# Mutating a nanobody against a Vibrio DUF952 domain-containing protein

Target sequence: MLYHLLTKDDYRKYESTEYYKPASFKNDGFIHLAYKEQVQKILDCFFVGVNEVYLLEIDINAVAQSLKDEPPAGIVDNGVLYPHLYSPLWKQAVVKTIRLVTDSAGALKANL

Starting nanobody, numbered sequentially like the target: QVQLQESGGGLVQAGGSLRLSCAVSGSISRINLMGWYRQAPGKQREFVASISIGGITYYRDSVKGRFTISRDNAKNTVYLQMNSLKPEDTAVYYCNAVVMKSGSTFDPAGYWGQGTQVTVSS

Backbone model:
């Protein structure tokens, strides 16, 4: 399974479209995805101060032809690659949506 | 438009200390992750340490207990205090900064400094 992380505003754009593209897609040409074990570090590093996040759980088989494992931006030589999707995200490739809100300590926990 | 400037490298005897600094300037307001990587001649660039804007630190195992990463968010500056230096720490040290471009989805972009030489003599 693959994951994409959105704020509430981007989740509402995703809901309203058949094929979703984040704003960065125009310049990047791909969508940043994550494997299950990568999700918590992304929350901890990149969603600081954000109290609500949506996880889109994506069927890897539905996107496999456009998927490429590549180094994340600015991280080199750690042996960890991140999945990049070189197409718009087809809504029907999303099998589940998980809404995360901060716990009593103010942390987002994926519990995957 | 984004510039990273390392400083504090040099020549030191084994067991000595150095403090590296990296200042980030340009049109950038929030740096999610700052860190240090190093590369010795003939080797791949390797992770050393990083620190998130929230203060969570990550270290390569071989430097834990000897190196301390910290950041000053007001100055957009990251520091690496390197103690108990060993000849195998000899490398060019590169500063790295990662931002989230839109703030509404996971879309990181990374920037690199030019590097500062650290040489540890036996």

All structures and binding outcomes here come from computation, not measurement.

## S104H and F106Y

Problem: In the binder's CDR3, S104 hydrogen-bonds to target T7 and D10. F106 pairs backbones with target L5 and packs against H32, I42, F46 and F47. Would one anticipate a drop in predicted binding from S104H with F106Y?

Solution: No, better binding is predicted, and this mutant becomes the incumbent. H104 keeps the T7 bonds and now rests against D10, while Y106 retains the phenylalanine's contacts. Binder N32 loses its bond to the target C45 backbone. Larger side chains may fill the site better, but neither mutation can be credited alone.

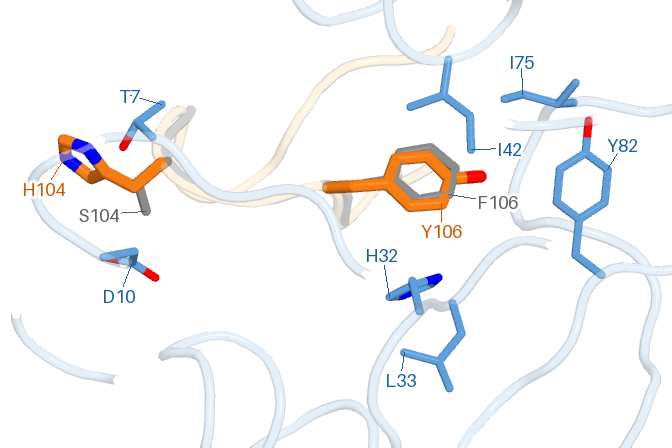
F106Y and S104H near target T7, D10, H32 and I42, with old side chains gray, new ones orange and target residues blue. In every panel, a dashed line is a polar contact in that particular model; a bond that most other predictions lack is treated as absent in the text.

## G103R, T105N and A109Y

Problem: In CDR3, G103 and A109 only graze target T7 and A73, respectively. T105 hydrogen-bonds to target H4 and the L5 backbone, and lies against P22. Are G103R, T105N and A109Y expected to make the incumbent stickier?

Solution: Yes, it is predicted to be stickier, and all three carry forward. N105 trades the threonine's contacts for a hydrogen bond to target D10, while R103 and Y109 remain peripheral. Binder N32 regains its C45 bond, H104 reaches target D9, and D107 sits near the like-charged target D28. An amide may suit the acidic D10, though these mixed changes offer no single explanation.

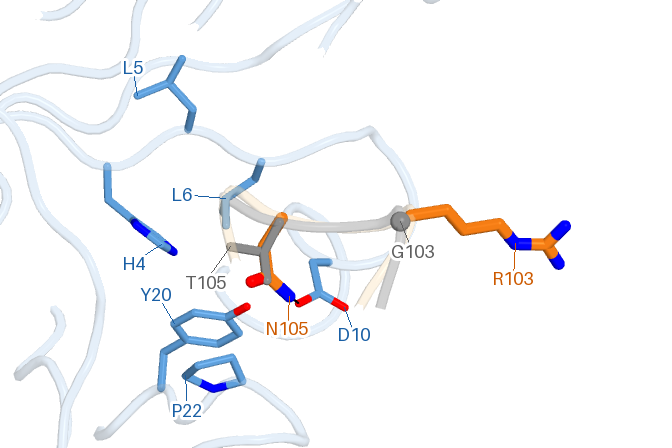
T105N and G103R with target H4, L5, D10 and P22.

## Y58E and D107R

Problem: The binder's Y58, in CDR2, packs against target K41, C45 and V76. Its D107 hydrogen-bonds to target S24, close to D28. Is predicted binding stronger or weaker with Y58E and D107R?

Solution: It is predicted to be much weaker, so the incumbent stays. No reliable bound structure emerges. Although both new charges look complementary to the target, losing the tyrosine's broad ring may cost more than they offer.

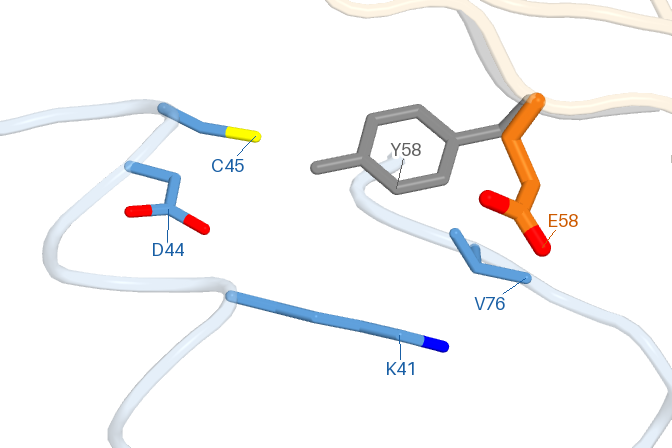
Y58E, overlaid on the earlier pose, with target K41, C45 and V76.

## K101T and Y109E

Problem: In CDR3, K101 forms a salt bridge with target D28, and Y109 brushes target A73. Do K101T and Y109E render the binder less effective in the model?

Solution: Yes, it is predicted to be far less effective, and both are dropped. T101 merely skims target S24, while E109 stays marginal. The lost salt bridge is a plausible cause, as is adding negative charge against an acidic target.

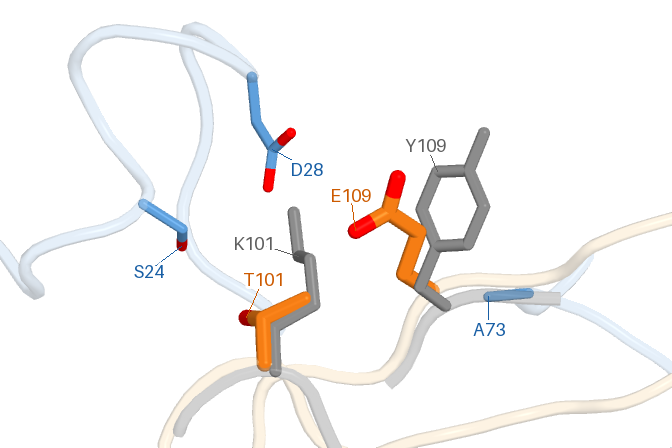
K101T and Y109E with target S24, D28 and A73.

## P108Y and G110D

Problem: The binder's P108 nestles against target H32, F46 and A73, and its G110 has slight contact with A73. After P108Y and G110D, does predicted binding go down?

Solution: Yes, sharply, and the incumbent stands. The mutant's placement is uncertain. Proline restricts a backbone and glycine permits unusual turns, so replacing them may reshape CDR3.

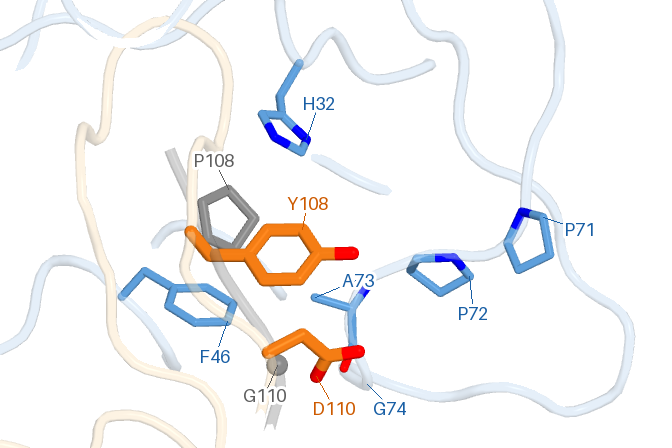
P108Y and G110D, overlaid on the earlier pose, with target H32, F46 and A73.

## L33F, Y58E and N105R

Problem: L33, in CDR1, packs against target F46 and I75. Binder Y58 covers target K41, C45 and V76, and N105 bonds to target D10. Would one anticipate poorer predicted binding from L33F, Y58E and N105R?

Solution: Yes, far poorer binding is predicted, and none is kept. The model cannot place this mutant with confidence. Losing Y58 is again suspect, but crowding at 33 or a long arginine at 105 could also contribute.

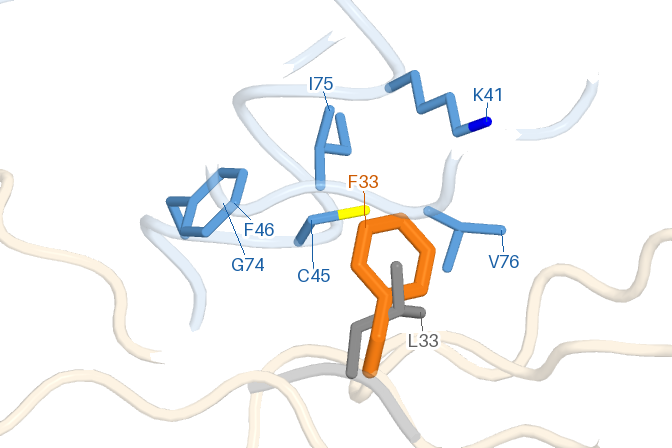
L33F with target C45, F46 and I75.

## Y58L and D107E

Problem: Binder Y58 lies on target K41, C45 and V76, while D107 bonds to target S24 near D28. Are Y58L and D107E expected to make the binder stickier?

Solution: No, it is predicted to be much less sticky, with no dependable pose, so the incumbent remains. Leucine is hydrophobic but may not replace a flat ring, and glutamate retains the negative charge that D28 could repel.

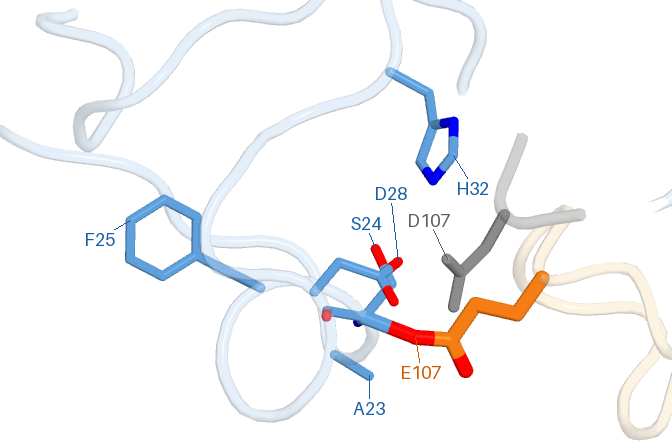
D107E with target S24, D28 and H32.

## N32Y and N105R

Problem: N32, in CDR1, hydrogen-bonds to the target C45 backbone and packs against F46. Binder N105 bonds to target D10. Which word fits predicted binding with N32Y and N105R: stronger or weaker?

Solution: Weaker, by a wide predicted margin, and both are discarded. Y32 hardly reaches target C45, R105 only grazes target S24, and binder L33 loses its packing on F46. Both positions seem to suit compact polar side chains better.

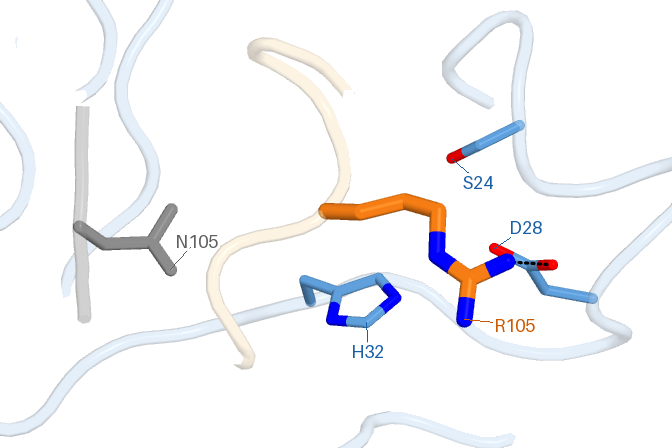
N105R with target S24, D28 and H32, the old binder overlaid on the new pose.

## Y106F and D107R

Problem: Binder Y106 pairs backbones with target L5 and sits among H32, I42, F46 and F47. D107 bonds to target S24 beside D28. Do Y106F and D107R make the modelled binder less effective?

Solution: Yes, it is predicted to be much less effective, so the incumbent is unchanged. F106 keeps the same contacts, and H104 gains a bond to target T7. R107 packs against target F30 and H32 and forms a salt bridge with D28, but binder K101 loses its own. Arginine may simply displace a useful partner, although the missing tyrosine hydroxyl could matter too.

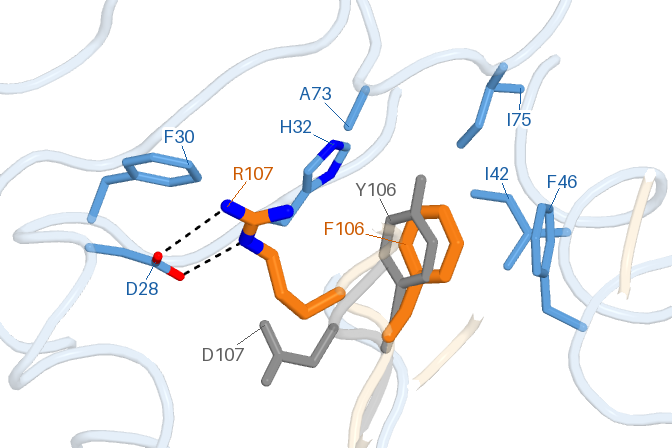
Y106F and D107R with target D28, F30, H32 and F46.

## N32D and D107N

Problem: Binder N32 contacts the target C45 backbone and F46, while D107 bonds to target S24 near D28. After N32D and D107N, does predicted binding go down?

Solution: No, it is predicted to go up, and this mutant is the new incumbent. D32 loses the C45 bond but stays on F46, and N107 only brushes target S24 and H32. Binder R103 gains a hydrogen bond to the target F46 backbone, and H104 adds one to T7. A neutral amide at 107 plausibly eases repulsion from D28 without competing with K101, though its effect is not isolated.

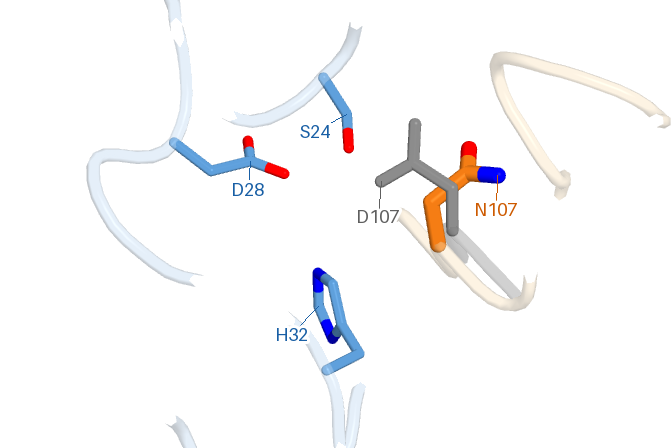
D107N with target S24, D28 and H32.

## S50T, R103I and N105H

Problem: S50, in CDR2, has no lasting target contact. Binder R103 bonds to the target F46 backbone, and N105 to target D10. Would one anticipate a drop in predicted binding from S50T, R103I and N105H?

Solution: Yes, binding is predicted to be far weaker, and the incumbent holds. No trustworthy pose results. Isoleucine's side chain cannot donate a hydrogen bond, and histidine may fit poorly where asparagine meets D10.

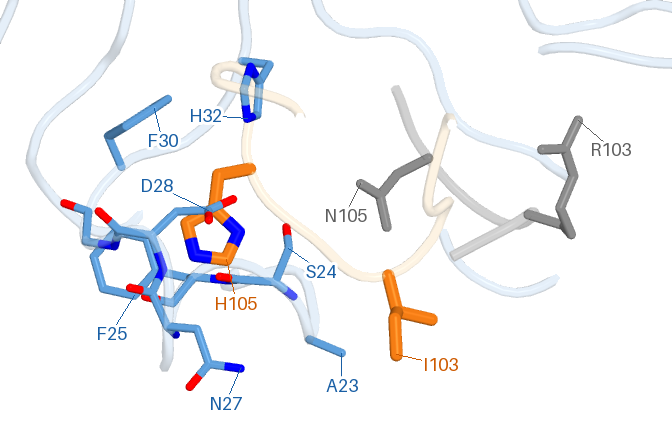
N105H and R103I, overlaid on the earlier pose, with target S24, D28, F30 and H32.

## I56H, Y58W and K101F

Problem: In CDR2, I56 packs against target D44, and Y58 against K41 and C45. Binder K101 pairs with target D28. Are I56H, Y58W and K101F expected to give a stickier binder?

Solution: No, it is predicted to be far less sticky, and all are rejected. The binding geometry is unresolved. Phenylalanine cannot form the salt bridge, and bulkier rings may crowd the target helix beside CDR2.

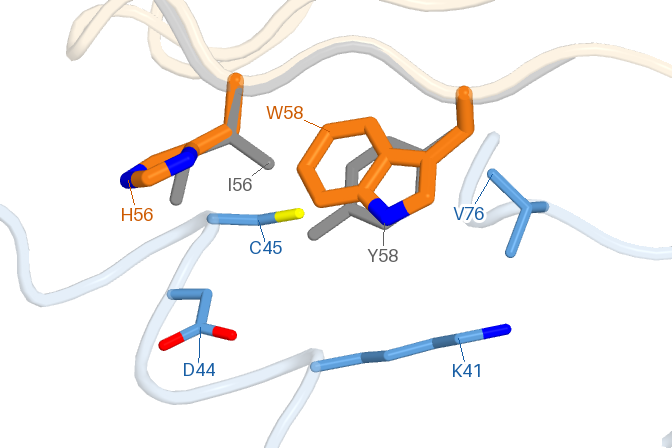
Y58W and I56H, overlaid on the earlier pose, with target K41, D44 and C45.

## R103H and Y109W

Problem: Binder R103 bonds to the target F46 backbone, while Y109 skims target A73. Do R103H and Y109W make predicted binding stronger or weaker?

Solution: It is predicted to be much weaker, leaving the incumbent in place. The model settles on no convincing complex. Histidine may be too short to reach the F46 backbone, and tryptophan may be awkward at the rim.

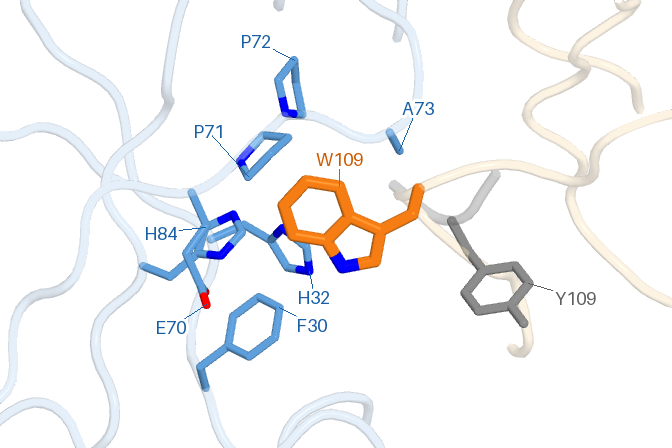
Y109W, overlaid on the earlier pose, with target F30, H32 and A73.

## R103G, H104S and N107D

Problem: Binder R103 bonds to the target F46 backbone, H104 bonds to target T7 and packs on D9 and D10, and N107 grazes target S24 and H32. Do the reversions R103G, H104S and N107D leave the binder less effective in the model?

Solution: Yes, it is predicted to be far less effective, so none is adopted. G103 loses the F46 bond, and D107 remains peripheral. S104 keeps its backbone bonds to T7 and bonds to D10, but gives up D9 and the additional T7 bond. Binder N105 newly touches target L6. The lost contacts and restored negative charge probably outweigh these gains.

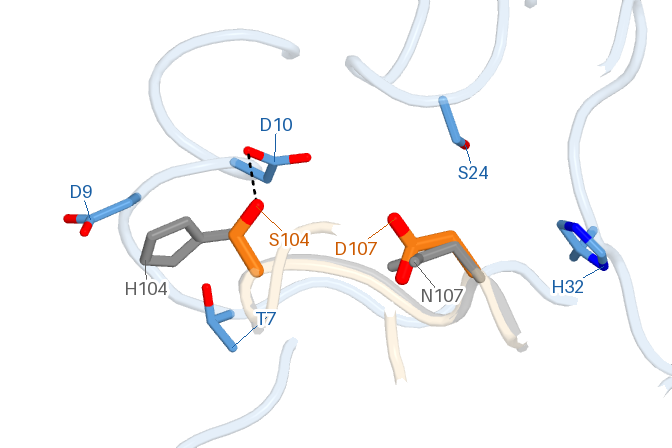
H104S and N107D with target T7, D9, D10 and S24.

## M100F, H104Y and G110W

Problem: In CDR3, M100 packs against target F46 and F47, H104 engages target T7, D9 and D10, and G110 brushes target A73. After M100F, H104Y and G110W, does predicted binding fall?

Solution: Yes, steeply, and the incumbent is retained. With no credible pose to inspect, one can only infer that three larger aromatic side chains overcrowd the loop.

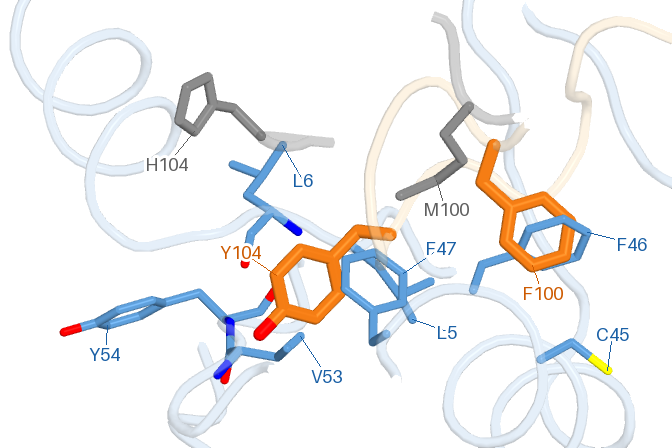
H104Y and M100F, overlaid on the earlier pose, with target L5, L6, F46 and F47.

## S52M and P108Q

Problem: S52, in CDR2, sits against target C45, and binder P108 against target H32 and F46. Would one anticipate poorer predicted binding from S52M and P108Q?

Solution: Yes, much poorer binding is predicted, and both are set aside. The mutant has no well-defined placement. Methionine may overfill the space beside C45, while glutamine lacks proline's rigid ring.

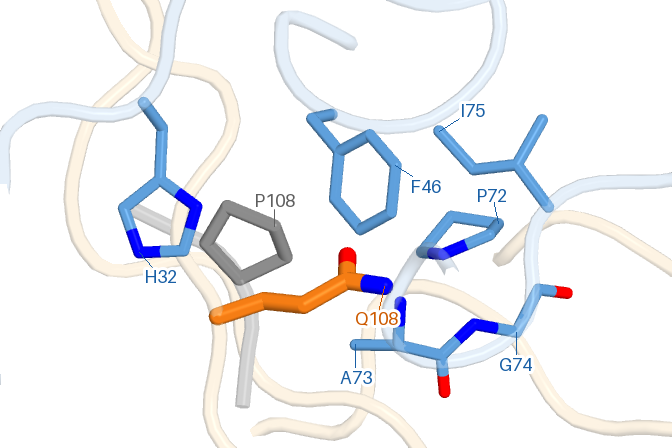
P108Q, overlaid on the earlier pose, with target H32, F46 and A73.

## The best design

The last incumbent carries N32D, G103R, S104H, T105N, F106Y, D107N and A109Y. It has a confidently modelled interface and is predicted to bind far better than the start.

Final sequence: QVQLQESGGGLVQAGGSLRLSCAVSGSISRIDLMGWYRQAPGKQREFVASISIGGITYYRDSVKGRFTISRDNAKNTVYLQMNSLKPEDTAVYYCNAVVMKSRHNYNPYGYWGQGTQVTVSS

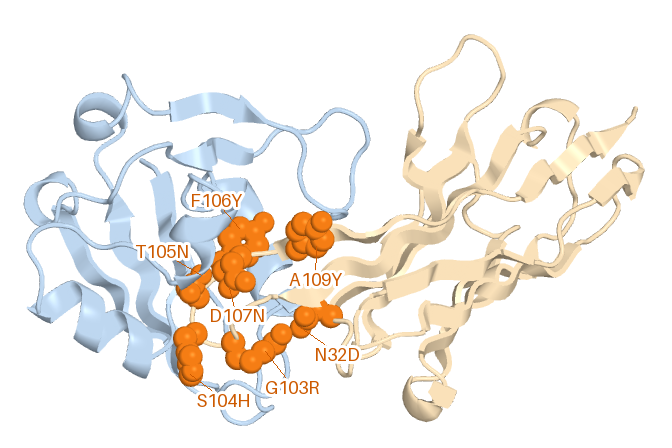
The final complex, with the target pale blue, the binder pale orange and mutated side chains as orange spheres.

## What this target wants from a binder

The predictions favor a CDR3 that pairs its backbone with target L5 and T7 and places an aromatic residue at 106 among target H32, I42, F46 and F47. Binder L33, V98, M100 and P108 add hydrophobic packing around F46, alongside a compact polar residue at 32. Toward the target's acidic residues, the model prefers lysine at 101 for D28, histidine at 104 for D9 and D10, asparagine at 105 for D10, and neutral asparagine at 107. Arginine at 103 reaches the F46 backbone.

Outside CDR3, binder R30 and I53 hold target V48, while S52, I56 and Y58 cover the helix bearing K41, D44 and C45.

The predictions disfavor replacing Y58, K101, R103 or P108, putting a charge at 107, or adding bulk at 32, 105 or 110. Because every mutant combines mutations, these preferences are inferences rather than single-residue effects.